# Editing a nanobody against a Novipirellula HEAT repeat protein

A phenylalanine flanked by acidic residues marks this site on the target, a HEAT repeat domain-containing protein from Novipirellula. All structures and binding outcomes described here were computed, and none was measured.

Target sequence: MDDARRFGELFTPELQQECALWTDREPITESEETSAFYFATGVLDELDLLQSDDNGNAVNSYIEALTKFGSYRLASERMHAAKLLADFGVNGSNTIEPLRTALDDEDHRVRVWAHFAIYKIDGGDQSQIESIRVYLNDADNEVRTEAATALGQIGPNAVCGIPELVDLIEDPHQDEFDVPIFMEALASIGADNSLARKALKRATQSDNEWIRNEASEILESMTDD

Starting nanobody: QVQLQESGGGLVQAGGSLRLSCAASGNTSSIKIMGWYRQAPGKEREFVASINRSGYARYADSVKGRFTISRDNAKNTVYLQMNSLKPEDTAVYYCAVTLRYVRYFSPTDAYWGQGTQVTVSS

Predicted complex (target, then binder):
Amino acid sequence: MDDARRFGELFTPELQQECALWTDREPITESEETSAFYFATGVLDELDLLQSDDNGNAVNSYIEALTKFGSYRLASERMHAAKLLADFGVNGSNTIEPLRTALDDEDHRVRVWAHFAIYKIDGGDQSQIESIRVYLNDADNEVRTEAATALGQIGPNAVCGIPELVDLIEDPHQDEFDVPIFMEALASIGADNSLARKALKRATQSDNEWIRNEASEILESMTDD
Amino acid sequence: QVQLQESGGGLVQAGGSLRLSCAASGNTSSIKIMGWYRQAPGKEREFVASINRSGYARYADSVKGRFTISRDNAKNTVYLQMNSLKPEDTAVYYCAVTLRYVRYFSPTDAYWGQGTQVTVSS
């Protein structure tokens, strides 16, 4: 906020709220930092000018705004801010401490992505993985799918979540549309794990066409090694 | 990279119909889910419909029974047939696709079109 006049279009509270609401960006490629700011077109234009190190102050101001979780009224905004910090945040007290505060957020999705961001920024701490795993058993199915996604993005280091992911895939009351979310996470984590591979193989025999077809695709992609 | 091009928006009277189309190009072989979101001025972008590769569709409650999503996997194109349109359906409609399995699309999990305006007059 205090830098708003200097970086006006980059650092307004209104732009930061819009950025957090739907600034989830396209998957990471060479230009995906730019895609992460797609929603905030004015911000993206100025951040594109700063993709070199020449104007790191504007990027730092954006990171600083993302760490002000109390500025975001909606949990979806706070969740998206944590996701963006995982991609763009630098390790330091100005990012880690706000993320630690977010671990106590009232919305469990925010907690999941705060744990993930700390993991990504702060050296791959295994305790963050174990904390995310707890949310695979959350009462809210959206929290469970966010936790699975986060563990899948961590990858093989998240092996502790494999049993819970298998249980979610095989729960007869599970929302069938969501099952491939858990299967994809399981595949990302357990490409070399027999429990994970066996569960995916069972899913290829599902009575549900969506589950069956996507399990077959996922299992094929795991064998390309 | 996936590029999306929406078409079919426009002005229509309440009770009318429109059909939106969105063609995906680029690296399309890994597209898992295609969908539509909309954003009215001053409001959050909201889910409208999504469809997986097997044709299983999900709809927001506000559009169930009036809107139909479909996809042509060979053309990498998703369609939104909008019937019985109401003034509250007025918004910019965004096509989106994901390469991942997600419940709801987000900027980090999806590719987004530039949007097409739908205006429903009373």
């Amino acid at each position: 906020m205090d830098d708003a006049r200097r970086f006006g279009e980059l650092f307004t509270p209104e732009l930061q709220q819009e950025c957090a609401l739907w600034t989830d960006r396209e998957p990471i490629t060479e230009s995906e930092e730019t895609s992460a700011f797609y929603f905030a077109t004015g911000v993206l234009d100025e951040l594109d000018l700063l993709q070199s190190d020449d104007n790191g102050n504007a990027v730092n101001s954006y990171i600083e705004a993302l760490t002000k979780f109390g500025s975001y009224r909606l949990a979806s905004e706070r969740m998206h801010a944590a996701k963006l910090l995982a991609d763009f945040g630098v390790n330091g007290s100005n990012t880690i401490e706000p993320l630690r505060t977010a671990l106590d957020d009232e919305d469990h999705r925010v907690r999941v992505w705060a744990h993930f961001a700390i993991y990504k920024i702060d050296g791959g701490d295994q305790s963050q993985i174990e904390s995310i795993r707890v949310y695979l058993n959350d009462a809210d199915n959206e929290v469970r799918t966010e936790a699975a996604t986060a563990l899948g993005q961590i990858g093989p280091n998240a092996v502790c979540g494999i049993p819970e992911l298998v249980d979610l895939i095989e729960d007869p009351h599970q929302d069938e549309f969501d099952v491939p979310i858990f299967m994809e996470a399981l595949a990302s984590i357990g490409a070399d794990n027999s429990l994970a591979r066996k569960a995916l193989k069972r899913a290829t025999q599902s009575d549900n066409e969506w589950i069956r077809n996507e399990a077959s695709e996922i299992l094929e992609s795991m064998t390309d090694d | 990279q996936v590029q999306l091009q929406e078409s079919g928006g426009g002005l229509v009277q309440a009770g009318g119909s429109l059909r939106l189309s969105c063609a995906a190009s680029g690296n399309t072989s890994s597209i898992k889910i295609m969908g539509w979101y909309r954003q009215a001025p001053g409001k959050e972008r909201e889910f409208v419909a999504s469809i997986n590769r097997s044709g299983y569709a999900r709809y927001a409650d506000s559009v169930k029974g009036r809107f139909t999503i479909s996809r042509d996997n060979a053309k990498n194109t998703v369609y939104l047939q909008m019937n019985s349109l109401k003034p509250e359906d007025t918004a910019v409609y965004y096509c989106a696709v994901t390469l991942r399995y997600v419940r709801y699309f987000s900027p980090t999990d999806a590719y987004w079109g530039q949007g097409t305006q739908v205006t429903v007059s009373s």

Numbering is sequential along each chain, not an antibody scheme. Initially that phenylalanine, F177, lay against the binder's I33, Y56 and R58, while binder R53 and R103 paired with nearby carboxylates. Each mutant was made from the best design so far, called the reference, and compared with it.

## 1. L99P, Y104N and A110R

The CDR3 edits L99P, Y104N and A110R made binding far less likely, by the model. Y104 had rested on target E142, L99 had grazed E184, and A110 had no stable partner. The mutant could not be placed reliably. Proline may have distorted the loop, but its effect was not isolated.

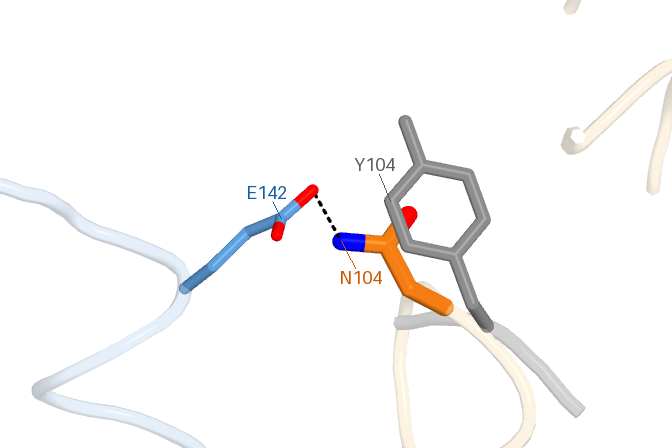
Y104N near target E142, with the old side chain gray, the new one orange and the target's residues blue. Throughout, dashed lines are the polar contacts of just the one model drawn; the text goes by what most predictions agree on, which may be fewer bonds.

## 2. S54G, V102P and P107Y

Combining S54G in CDR2 with V102P and P107Y in CDR3 gave a large predicted loss. S54 had lain against target W210, V102 had brushed F177 and I181, and P107 had made no lasting contact. No dependable pose emerged. Every edit involved glycine or proline, so altered loop geometry is a plausible cause.

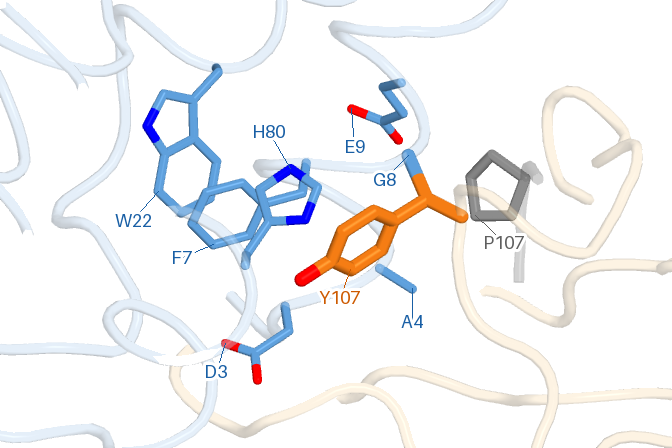
P107Y, with target residues including F7, W22 and H80.

## 3. D109N

The single CDR3 edit D109N ranked lower. The aspartate had only skimmed target K83, and the asparagine found no steady partner. The binder also shifted, and its R53 lost a salt bridge to target E214. Since the edit removed a charge with little change in shape, attraction to K83 may have helped orient the binder.

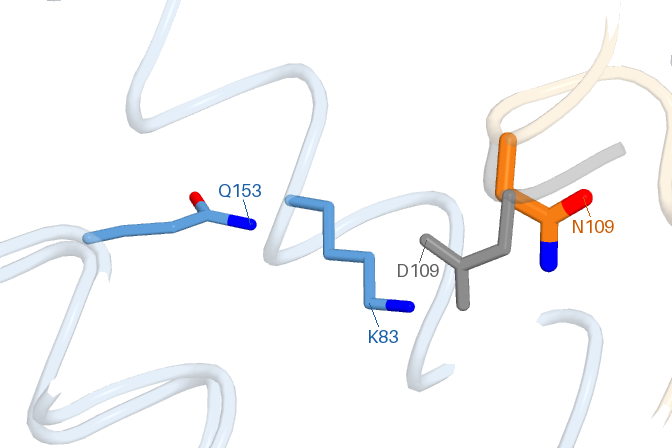
D109N, with target K83 and Q153.

## 4. S54D, V102S and P107Y

Together, S54D, V102S and P107Y were predicted to impair binding severely. The contact of S54 with target W210 and the light touch of V102 on F177 and I181 gave way to an uncertain pose. An aspartate could be repelled by this acidic surface, although P107Y, shared with mutant 2, is also a suspect.

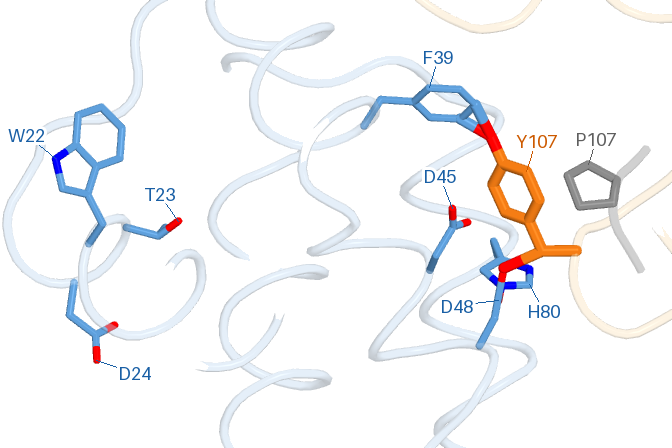
P107Y, with target residues including W22, F39 and H80.

## 5. Y56L

With Y56L in CDR2, the nanobody was predicted to bind more tightly, and this mutant became the reference. Tyrosine had packed against target F177. In a shifted pose, leucine kept that contact and also reached E176 and W210. A compact, branched side chain may fit beside the two target rings better than a third ring does.

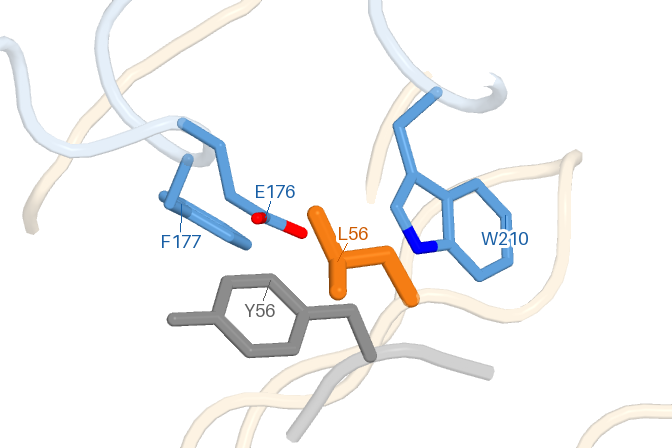
Y56L, with target E176, F177 and W210.

## 6. S54R, L56W and V102W

The mutant carrying S54R, L56W and V102W ranked far lower. In the reference, S54 touched target W210 and hydrogen-bonded to E214, L56 met E176, F177 and W210, and V102 lay at the edge of F177 and I181. Three much larger side chains may have crowded this region, but there was no reliable pose to confirm it.

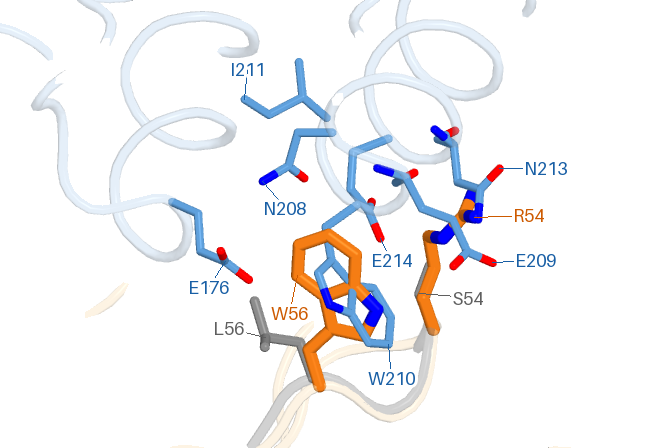
S54R and L56W laid onto the reference pose, with target residues including E176, W210 and E214.

## 7. L56Y, Y101S and Y104P

The reversion L56Y, together with Y101S and Y104P in CDR3, was predicted to bind much more weakly. Position 56 lost target E176, and position 104 lost E142. S101 stayed on P180, I181 and E184 and added a hydrogen bond to E184, but lacked the tyrosine's contacts with E214 and I218.

As the pose moved, binder I33 replaced S54 against target W210, and binder K32 gained salt bridges to E184 and E214. These gains evidently did not compensate. Mutant 5 suggests that giving up the leucine explained part of the cost.

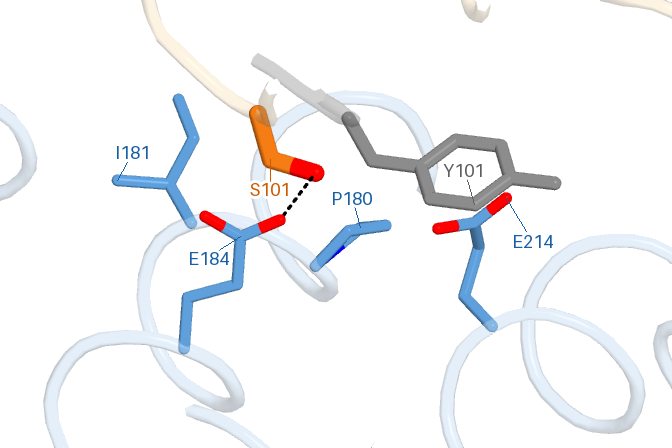
Y101S, with the old binder laid onto the new pose beside target P180, I181, E184 and E214.

## 8. N52Y, S54L and V102L

N52Y and S54L in CDR2, with V102L in CDR3, brought a predicted gain, and all were carried forward. Where N52 had only grazed target W210, Y52 lay against F177 and P180 and hydrogen-bonded to the F177 backbone. L54 traded the serine's W210 contact and E214 hydrogen bond for packing along N213, E214 and E217. L102 remained marginal, near T149, F177 and I181.

The pose shifted too, bringing binder P107 to target F37 and binder T108 to H80. Fuller CDR2 packing is an attractive explanation, though no edit was tested alone.

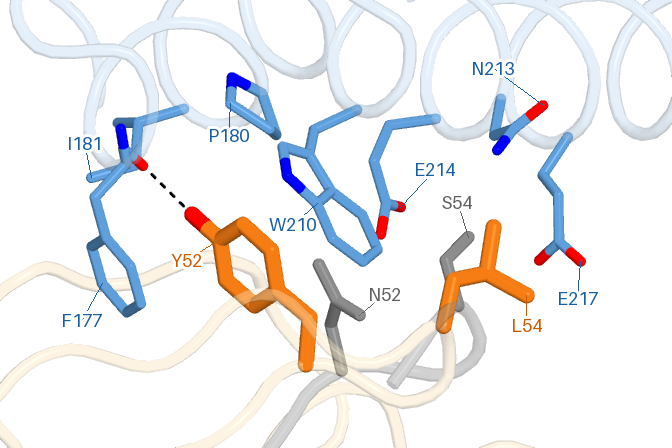
S54L and N52Y, with target residues including F177, P180, N213, E214 and E217.

## 9. I33M, Y101N and T108E

I33M in CDR1, with Y101N and T108E in CDR3, ranked higher and gave the next reference. I33 had by now lost steady contact, whereas M33 reached target F177. N101 gave up E214 and I218 but kept the packing on P180, I181 and E184 and its backbone hydrogen bond to E184, adding a bond to the P180 backbone. E108 retained the threonine's contact with H80, extended to K83 and L84, and formed a salt bridge with K83.

In the adjusted pose, binder K32 paired with target E184, and binder S106 hydrogen-bonded to K83. Charge pairing at K83 plausibly helped, but the credit belongs to the edits as a set.

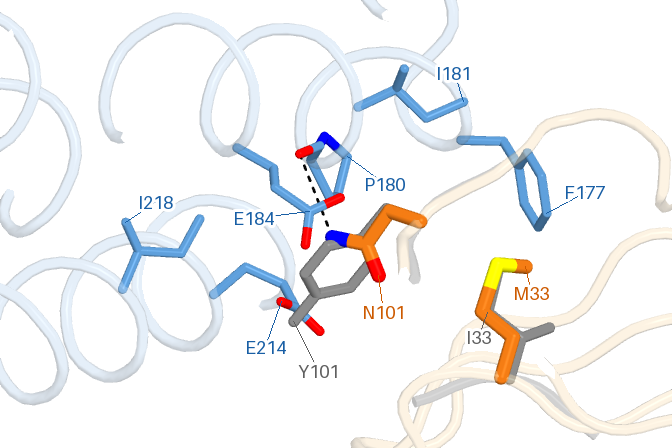
Y101N and I33M, with target residues including F177, P180, I181 and E184.

## 10. Y52Q, R103Y and S106K

A large predicted loss followed Y52Q in CDR2 with R103Y and S106K in CDR3. Y52 had engaged target F177 and P180, R103 had touched E142 and bridged to D175 and D178, and S106 had hydrogen-bonded to H80 and K83. The new pose was uncertain. Losing a ring and the salt bridges probably hurt, and K106 may have been repelled by target K83.

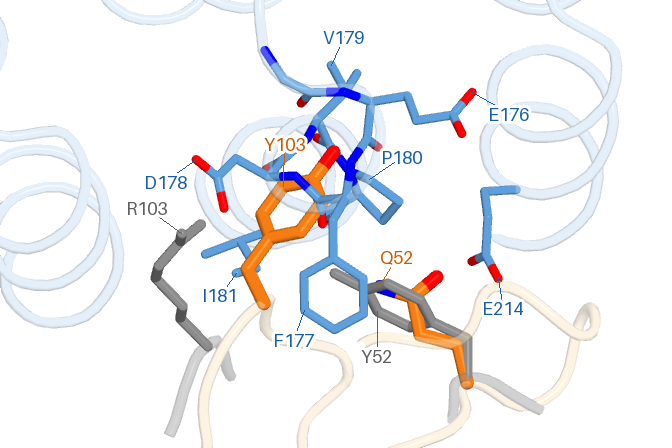
R103Y and Y52Q laid onto the reference pose, with target residues including D175, F177, D178 and P180.

## 11. D109P

D109P alone left the nanobody far less likely to bind, by the model. In this reference, D109 formed a salt bridge with target K83, while the mutant had no convincing placement. Both replacements tried here removed the charge and ranked lower, which suggests that the carboxylate mattered. Proline may also have strained the CDR3 backbone.

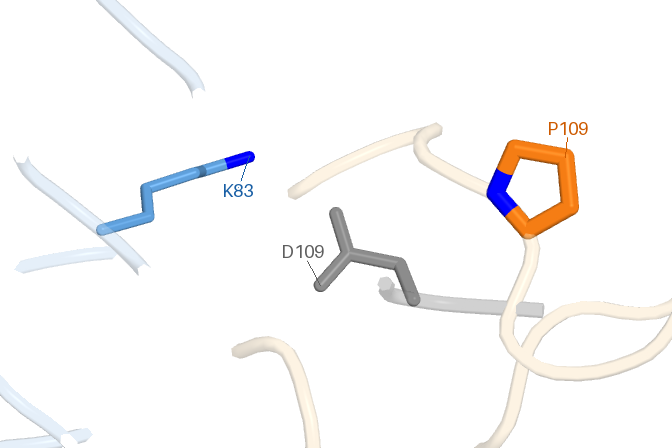
D109P laid onto the reference pose, with target K83.

## 12. Y52Q, N101S and R103Y

Y52Q, N101S and R103Y ranked far below the reference. They replaced the ring against target F177, the asparagine bonded to the P180 backbone, and the arginine paired with D175 and D178, leaving no trustworthy pose. The similar result for mutant 10 points toward the shared Y52Q and R103Y, without separating them or clearing N101S.

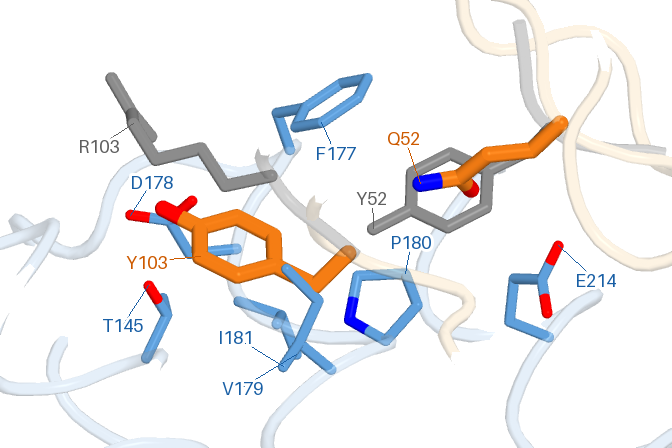
R103Y and Y52Q laid onto the reference pose, with target residues including T145, F177, D178 and P180.

## 13. K32T, S50G and N101D

K32T, S50G and N101D, one in each CDR, were predicted to weaken binding greatly. K32 had paired with target E184, S50 had brushed F177, and N101 had sat against P180, I181 and E184. The mutant's contacts could not be established, but removing a positive charge and adding a negative one beside E184 would be expected to be unfavorable.

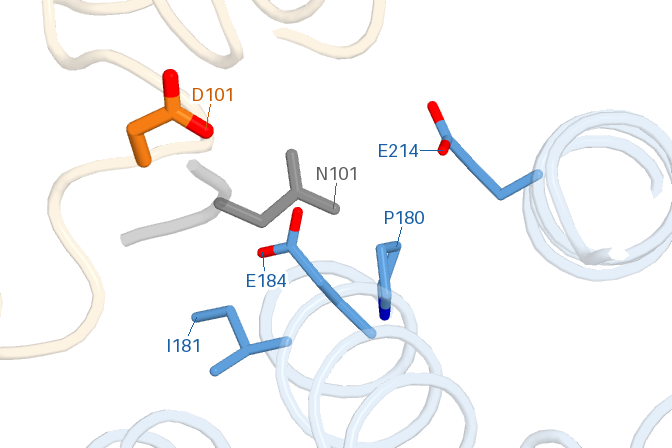
N101D laid onto the reference pose, with target P180, I181, E184 and E214.

## 14. S50R, R53L and D109W

With S50R and R53L in CDR2 and D109W in CDR3, predicted binding fell sharply. R53 had formed a salt bridge with target E217 and D109 another with K83, while S50 had scarcely reached F177. No clear pose was found. Neither hydrophobic replacement could keep its charge pair, and arginine may have been too bulky at position 50.

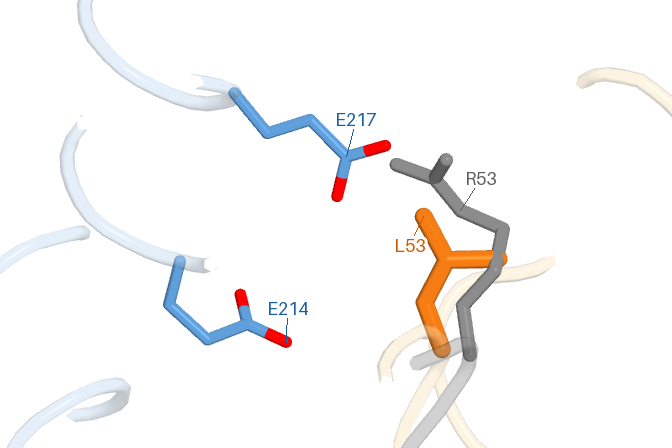
R53L laid onto the reference pose, with target E214 and E217.

## The final design and what this target wants

Mutant 9 was the best overall. Carrying I33M, N52Y, S54L, Y56L, Y101N, V102L and T108E, it ranked far above the start, and its interface was predicted with confidence.

Final nanobody: QVQLQESGGGLVQAGGSLRLSCAASGNTSSIKMMGWYRQAPGKEREFVASIYRLGLARYADSVKGRFTISRDNAKNTVYLQMNSLKPEDTAVYYCAVTLRNLRYFSPEDAYWGQGTQVTVSS

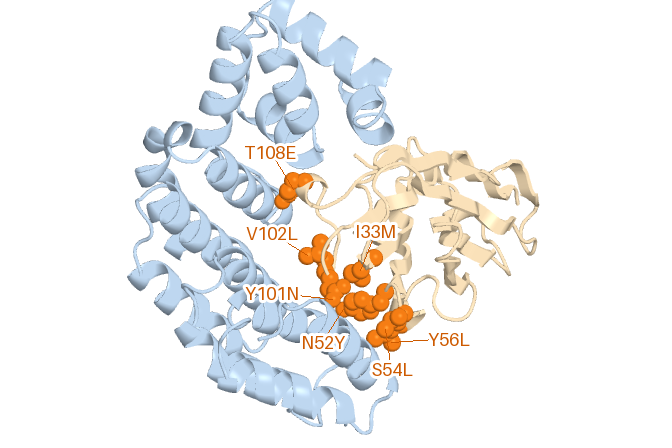
The final complex, with the target pale blue, the binder pale orange and side chains that differ from the start as orange spheres.

The predictions favor hydrophobic packing around target F177 and W210. Leucine at binder position 56 has the clearest support, as the only predicted gain from a single edit. M33 and Y52 against F177, and L54 along N213 and E214, were favored within combinations. At position 101, a neutral residue able to hydrogen-bond, tyrosine or asparagine, suited the surface formed by target P180, I181 and E184.

Around that core, the predictions favor complementary charges. Binder K32, R53 and R103 meet target E184, E217 and the D175/D178 pair, respectively, while acidic E108 and D109 and the small, polar S106 gather at target K83.

They disfavor removing those charges, most directly at binder position 109. New prolines in CDR3, an aspartate at 54 or 101, and very bulky residues at 54, 56 and 102 together also accompanied large predicted losses, although most of that evidence came from combined edits.